# Sequence changes in a nanobody designed against Immunity protein 7

The starting design was a 116-residue nanobody (VHH) that sat against helices and strands of Immunity protein 7 from Actinomycetes, using all three CDR loops and part of its framework. All structures and effects described here were computed, not measured, and real binding may differ.

Target sequence: MFEYHGWVTIAATATGDDDAALLERLVERVHRSLQNATLLDLVDLRWSEGLPMLHLGGLDKHGGAITPQLLETFARVGELAPGSYGLLHIWDDQHPEHDNAFQVYRMARGQLTEQKDEHLSPTAPTVLDTYEL

Starting design: EVQLQASGGGLVQAGGSLRLSCAASRSSSILLLMGWYRQAPGKQRELVASILRSGRAYYPDSVKGRFAISRDNAENTVYLQMNSLKPEDTAVYYCNTLLSTGRSFWGQGTQVTVSS

Modelled complex:
């Protein structure tokens, strides 16, 4: 099982002072870069409440060539629009060390940082408490 | 700017092995992925292998089990061990890196030819 979920809000600056025309140009550049994301399933770039957002997501048998393209696609937004921020969660149950943990990539200030999510697992925990009526 | 120098290509008979290497110049940014792509005449460039700084490797089904990628983070060098080579592996092999900044860089390519 290979699964990924990501979102990024596209911005030129971290302060939120971006010119509307600049944002439209950045969104156009991002849109063009998405043409190379041929292995990805969900790739959704849209405006919500005046903010341009990219959503990524998919499910497959294994990562294979998808993971490098996914990371390149996500990282490219940070290069094109350095004020962008977001998260990408990757789960790969074939991972030799992290088969029940999300690998998290955080975008901030034009850079990706990698960390393991040690607190939340892809498998839902079992709730054993009896509900009292 | 990252410069990539690839070596180790050549001519080999089917069933043989080759080892490619690619050294990246120093960078102030982290080399998030290093990897190898190949392009045969008339075909699109395709991923052969990619490896994270952690050592986690990724392969398409066409080479899985036959090729092994590794990297030396101290030397900024990536290696591709290619075993059980087939004529359909004949291509120009390019090394590549993706920085944490989202920029990517490519080497000049090295020819691998597998005779039947």
């Amino acid at each position: 099982m290979f699964e990924y979920h990501g979102w990024v809000t596209i911005a030129a600056t971290a302060t939120g002072d971006d010119d509307a025309a600049l944002l439209e140009r950045l969104v156009e550049r991002v849109h063009r870069s998405l043409q190379n994301a041929t292995l990805l399933d969900l790739v959704d770039l849209r405006w919500s409440e005046g903010l341009p957002m990219l959503h990524l997501g998919g499910l497959d048998k294994h990562g294979g060539a998808i993971t490098p393209q996914l990371l390149e696609t996500f990282a490219r937004v940070g290069e094109l629009a350095p004020g962008s921020y977001g998260l990408l969660h990757i789960w790969d149950d074939q991972h030799p060390e992290h088969d029940n943990a999300f690998q998290v990539y955080r975008m901030a200030r034009g850079q990706l940082t990698e960390q393991k999510d040690e607190h939340l697992s892809p498998t839902a925990p079992t709730v054993l408490d009896t509900y009292e009526l | 700017e990252v410069q990539l120098q690839a070596s180790g290509g050549g001519l080999v008979q089917a069933g043989g092995s080759l080892r490619l290497s690619c050294a990246a110049s120093r960078s102030s940014s982290i080399l998030l992925l290093m990897g190898w792509y190949r392009q045969a005449p008339g075909k699109q460039r395709e991923l052969v292998a990619s490896i994270l700084r952690s050592g986690r490797a990724y392969y398409p089904d066409s080479v899985k089990g036959r090729f092994a990628i590794s990297r030396d983070n101290a030397e900024n060098t990536v290696y591709l061990q290619m075993n059980s080579l087939k004529p359909e592996d004949t291509a120009v092999y390019y090394c590549n890196t993706l920085l944490s900044t989202g920029r990517s860089f490519w080497g000049q390519g090295t020819q691998v030819t597998v005779s039947s």

Numbering is sequential along each chain rather than by an antibody scheme, and residues are the binder's unless assigned to the target. L33 of CDR1, framework L47, S50 and Y58 of CDR2, and L98 of CDR3 covered the target's helical stretch from A65 to A75, with the first four gathered around target P68. R56 and R103 formed salt bridges with target D92 and E79, respectively. D61 hydrogen-bonded to target H62, and the backbone of S100 paired with that of target L112.

Trial 1. L32A shortened a CDR1 leucine that only grazed target Y105 and L112. As a result, predicted affinity decreased sharply, and the starting design remained the parent sequence. The variant could not be placed reliably on the target. Such light contacts do not explain the loss, though the leucine may have supported the loop's shape.

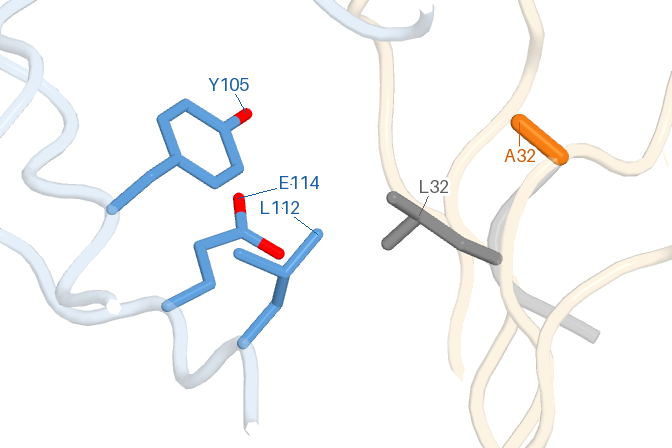
L32A is shown near target Y105, L112 and E114, with the old side chain gray, the new one orange and target residues blue. These views use one predicted model apiece and draw its polar contacts as dashes; the discussion ignores those that don't recur across predictions.

Trial 2. S100N replaced the CDR3 serine whose backbone hydrogen-bonded to target strand residue L112. With this change, the binder's predicted affinity rose, and the variant became the parent sequence. The backbone bond persisted, and neighboring T101 now rested against target Q111. Asparagine may have settled the loop more favorably along the strand.

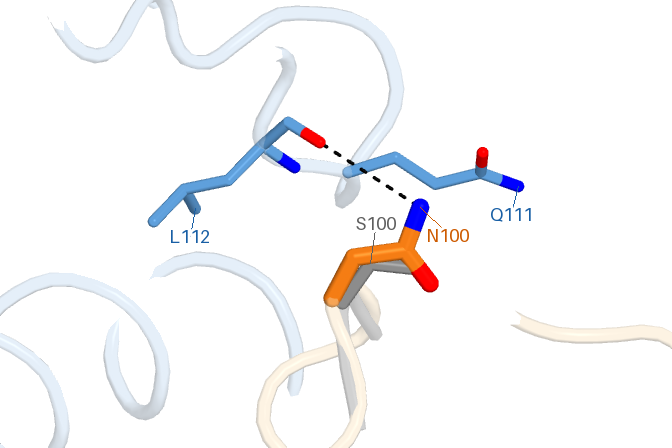
S100N is shown beside target Q111 and L112.

Trial 3. Y58H put a smaller ring where the CDR2 tyrosine lay against target T67 and P68. In this variant, predicted recognition of the target was much poorer, and the change was dropped. Histidine reached target T67 but not P68, suggesting that the larger ring was needed to cover the nonpolar proline.

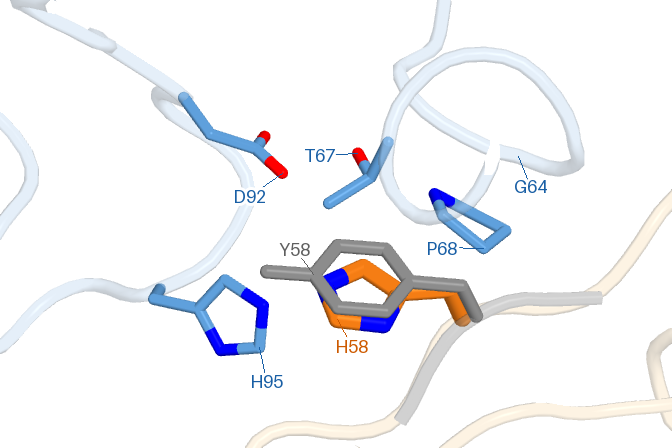
Y58H is shown with target T67, P68 and H95.

Trial 4. L52Y enlarged a CDR2 residue in faint contact with target L71 and Y105. When it was modeled, the complex was destabilized, so the parent sequence was kept. Tyrosine packed against and hydrogen-bonded to target T67, but the binder shifted. Although L32 and L47 found new contacts, L33, L47 and S50 lost theirs with target L71, A65 and P68, respectively. The bulky ring probably displaced the binder along the helix.

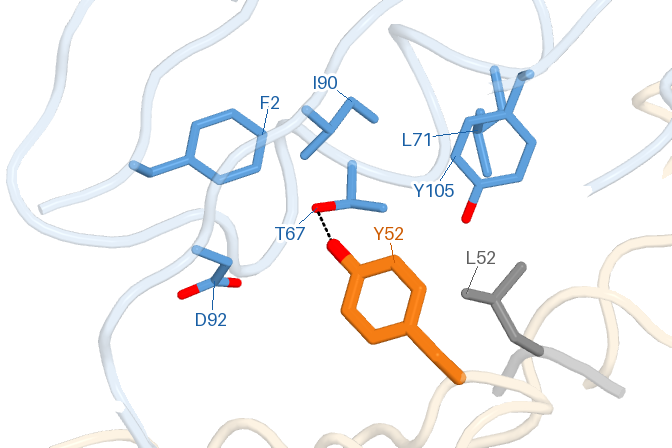
L52Y is shown among target T67, L71, D92 and Y105.

Trial 5. G102I added a branched side chain to a CDR3 glycine that skimmed target A75, R76 and E79. As a result, expected affinity decreased, and glycine was retained. Isoleucine touched target A75, G78, E79 and G110 through L112, but L98 lost target L71 and E72, and R56 stopped packing against target H95. The added packing apparently did not repay what it disturbed.

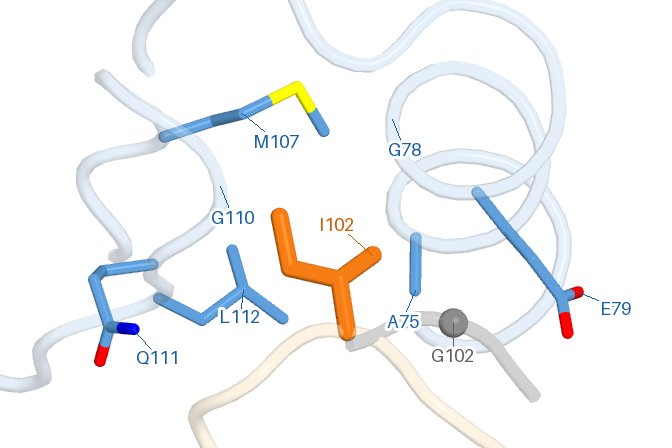
G102I is shown with target A75, G78, E79, Q111 and L112.

Trial 6. R56Y replaced a CDR2 arginine that, in the parent sequence, leaned on and hydrogen-bonded to target H95. With this change, computed affinity fell, and arginine stayed. Tyrosine hydrogen-bonded to target D92 and lay against target H95 and P96. A flexible, positive side chain may suit this acidic neighborhood better than a neutral ring.

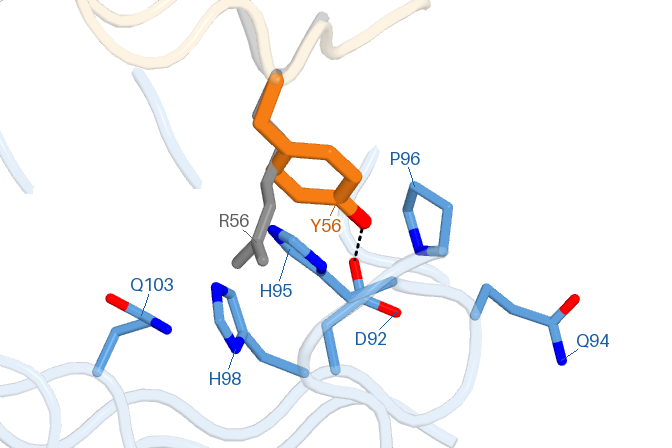
R56Y is shown near target D92, H95 and P96.

Trial 7. Y58N exchanged the ring covering target T67 and P68 for a small amide. In this variant, predicted recognition was poorer, and the parent sequence stood. Asparagine met target G64 and T67 but missed the proline. L32 gained target Y105 and E114, while T101 lost target Q111. Uncovering the proline was again a likely cost.

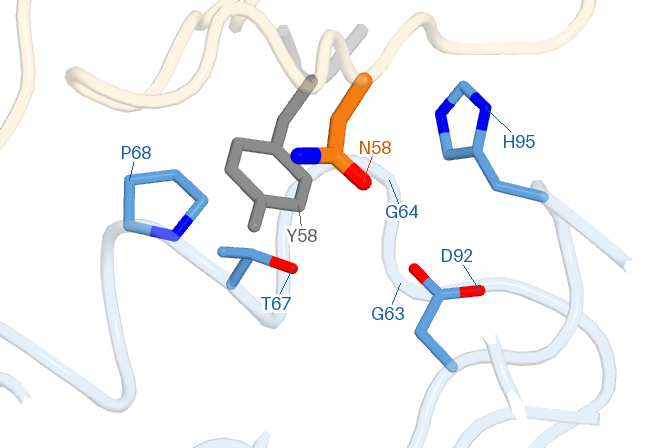
Y58N is shown with target G64, T67 and P68.

Trial 8. Y58V substituted a short, nonpolar side chain for the same tyrosine over target T67 and P68. When it was modeled, the complex was strongly destabilized, and the change was discarded. Valine reached only target G64, and S50 also left target P68. New L32 contacts and a salt bridge from R53 to target E114 did not compensate. Hydrophobicity without the ring's reach seemed insufficient.

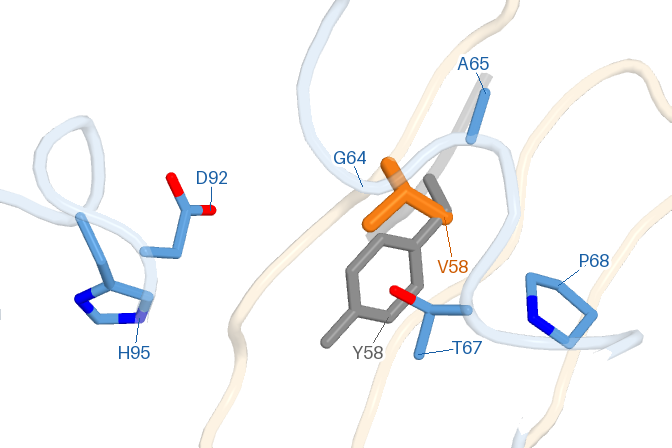
Y58V is shown near target G64, T67 and P68.

Trial 9. M34R altered a CDR1 methionine with no lasting target contact, while N100S restored serine at the backbone pairing with target L112. As a result, predicted affinity decreased greatly, and neither change was kept. No dependable binding arrangement emerged. Since the variant differed from the starting design only by M34R, arginine was the likelier cause, perhaps because this position usually faces the nanobody's core.

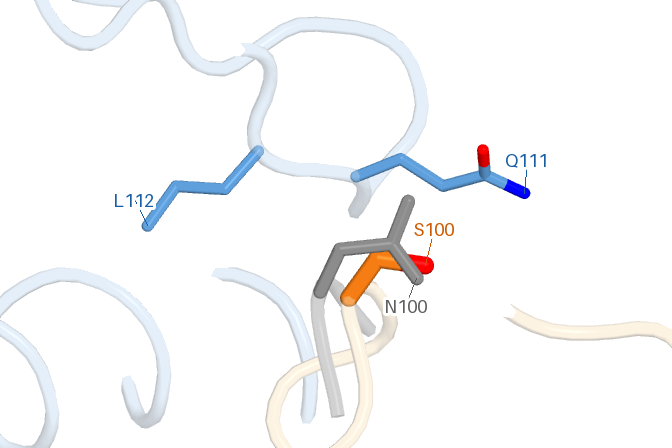
N100S is shown beside target Q111 and L112.

Trial 10. Y58K introduced a flexible, charged side chain where tyrosine covered target T67 and P68. With this change, expected affinity fell steeply, and tyrosine was retained. The binder's placement became uncertain. Lysine presumably could not supply the broad, flat surface that suits a proline.

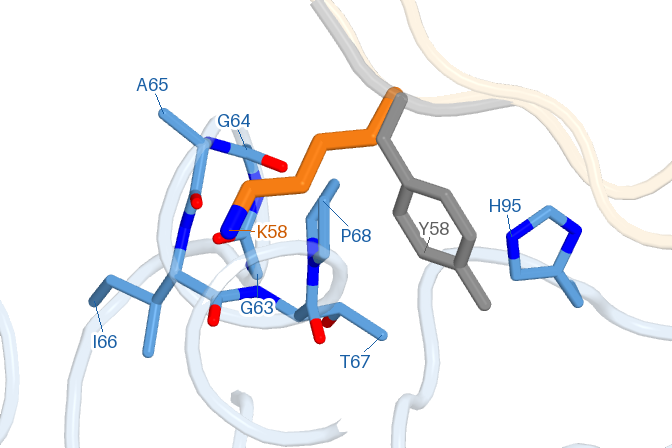
Y58K is shown laid onto the parent sequence's pose, near target G64, T67 and P68.

Trial 11. L98A trimmed the CDR3 leucine lying across target L71, E72 and A75. In this variant, predicted recognition was far poorer, and the change was dropped. Alanine kept only target E72, and T101 lost target Q111, although L33 and R56 gained contacts. A methyl group probably left the space against the helix underfilled.

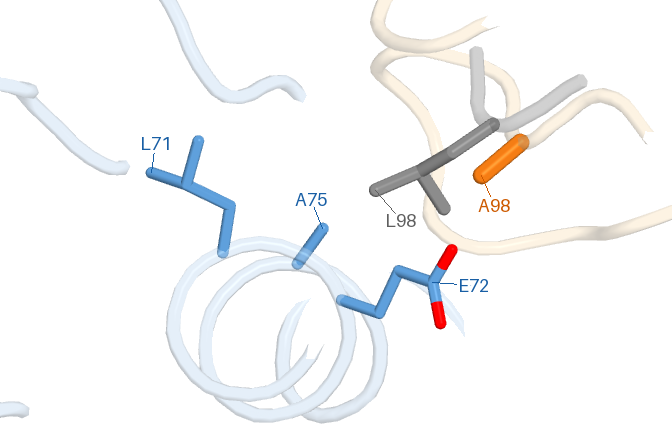
L98A is shown with target L71, E72 and A75.

Trial 12. L52E and S54N were made together in CDR2, where the leucine brushed target L71 and Y105 and the serine had no consistent partner. When they were modeled, the complex was stabilized, and both entered the parent sequence. E52 hydrogen-bonded to target Y105, and N54 to target E114. R56 gained packing against target Q103, a hydrogen bond to target Y105 and a salt bridge with target E114. This polar network plausibly outweighed the proximity of E52 to the like-charged target E114 and the packing that L98 and T101 lost. Neither change could be credited alone.

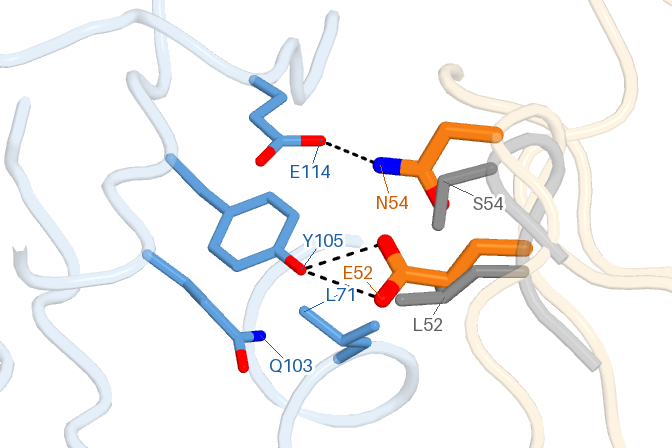
L52E and S54N are shown with target L71, Q103, Y105 and E114.

Trial 13. R53E reversed the charge of a CDR2 residue without a steady partner on the target. As a result, computed affinity increased, and the variant became the parent sequence. Glutamate had no steady partner either, so the contacts did not explain the gain.

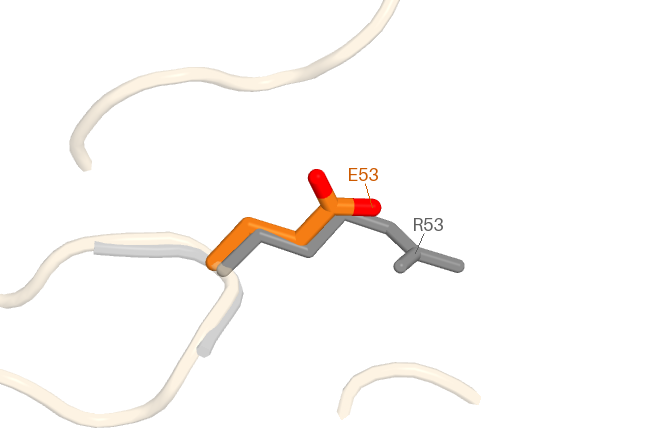
R53E is shown with no target residue close enough to be drawn.

Trial 14. L98I swapped the leucine, now resting only on target E72, for its isomer. With this change, predicted affinity stayed about where it was, and leucine was kept. Isoleucine made the same contact. Together with the alanine result, this suggested that nonpolar bulk mattered more than exact branching.

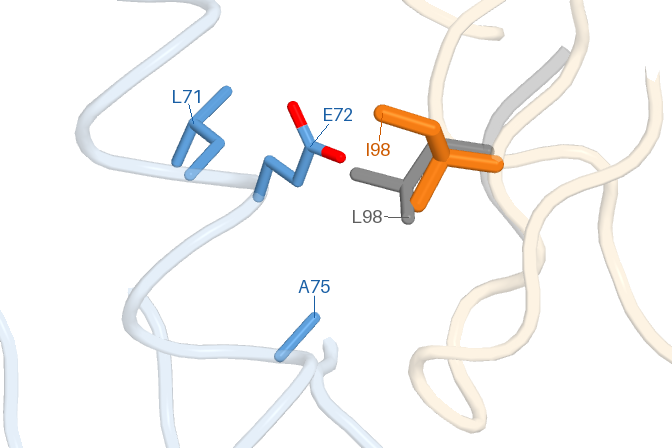
L98I is shown near target L71, E72 and A75.

Trial 15. L32H replaced a leucine that grazed target L71 and L112, and R56Y removed an arginine engaged with target H95, E97, Q103, Y105 and E114. In this variant, predicted recognition was much poorer, and both changes were discarded. H32 hydrogen-bonded to target Y105, and Y56 lay against target H95 and P96. The binder shifted, giving N54 and P60 new contacts but separating E52 from target L71 and Y105. Losing arginine's salt bridges probably contributed, consistent with trial 6, but the share due to L32H was unresolved.

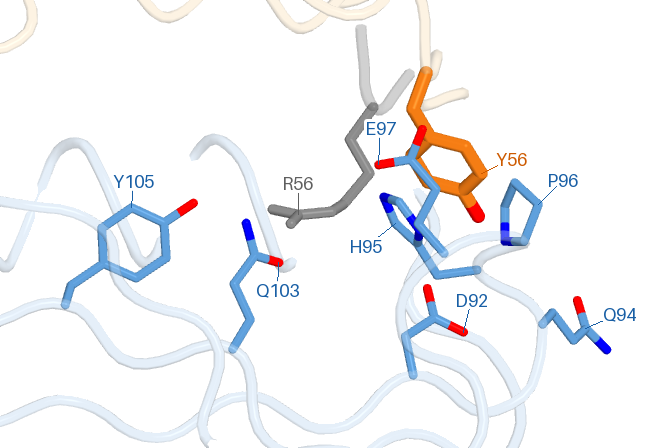
R56Y is shown among target H95, P96, E97, Q103 and Y105.

Trial 16. S50G removed the small CDR2 side chain touching target P68. When it was modeled, the complex was essentially unaffected in stability, and the parent sequence stood. Glycine made no lasting contact and L33 lost target L71, while L98 regained target A75. The serine contact therefore seemed dispensable.

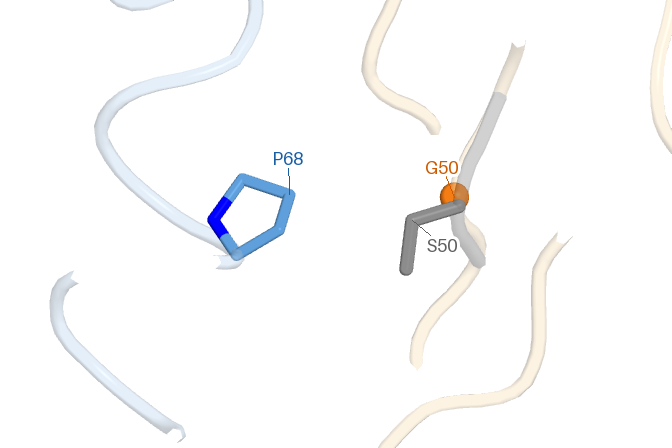
S50G is shown beside target P68.

Trial 17. E52K reversed the charge of a residue that touched target L71 and hydrogen-bonded to target Y105 near target E114. T101R accompanied it, enlarging a CDR3 residue that skimmed the target around E79 and Q111. As a result, expected affinity decreased sharply, and neither change was kept. K52 retained the hydrogen bond and formed a salt bridge with target E114, while R101 made a backbone bond to target E79 and touched target Q111. However, N54 lost target E114, which now lay near the like-charged E53, and R56 exchanged target Q103 and Y105 for target D92. Lysine may have disrupted the CDR2 network, but its effect could not be separated from that of T101R.

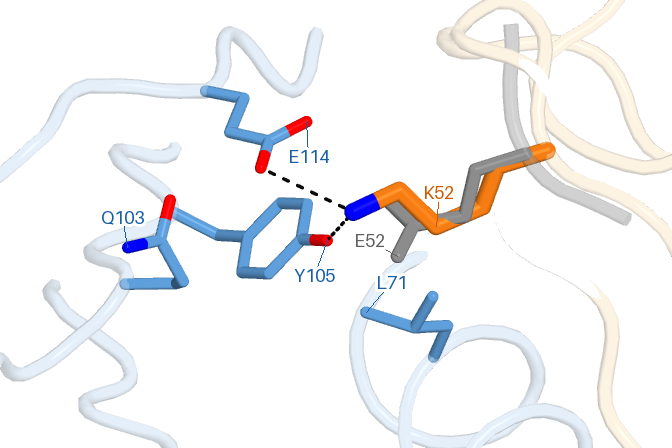
E52K is shown with target L71, Q103, Y105 and E114.

The best design came from trial 13 and carried L52E, R53E, S54N and S100N. It was predicted to bind far better than the starting design, with a confidently modeled interface.

Final design: EVQLQASGGGLVQAGGSLRLSCAASRSSSILLLMGWYRQAPGKQRELVASIEENGRAYYPDSVKGRFAISRDNAENTVYLQMNSLKPEDTAVYYCNTLLNTGRSFWGQGTQVTVSS

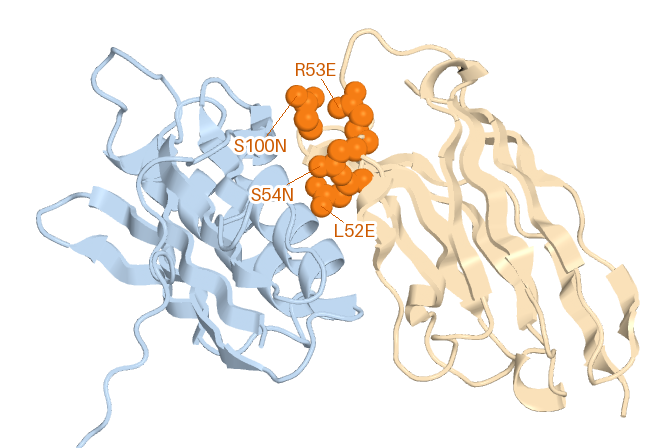
The final complex is shown with the target pale blue, the binder pale orange and side chains that differ from the start as orange spheres.

Against the target's helix, the predictions favored tyrosine at binder position 58 over target T67 and P68, supported by L33 and L47, and leucine or isoleucine at 98. Position 50 tolerated serine or glycine. Against the target's strands and adjoining loop, they favored a polar CDR2, with E52 and N54 together bonding to target Y105 and E114, and arginine at 56 bridging target E97 and E114. In CDR3, asparagine was preferred at 100, where the backbone paired with target L112, while R103 kept its salt bridge with target E79. L32, E53 and probably M34 were also favored despite little direct contact. The predictions argued against replacing Y58 or R56, shrinking 32 or 98 to alanine, and adding a ring at 52 or bulk at 102, where new contacts came at the expense of established ones.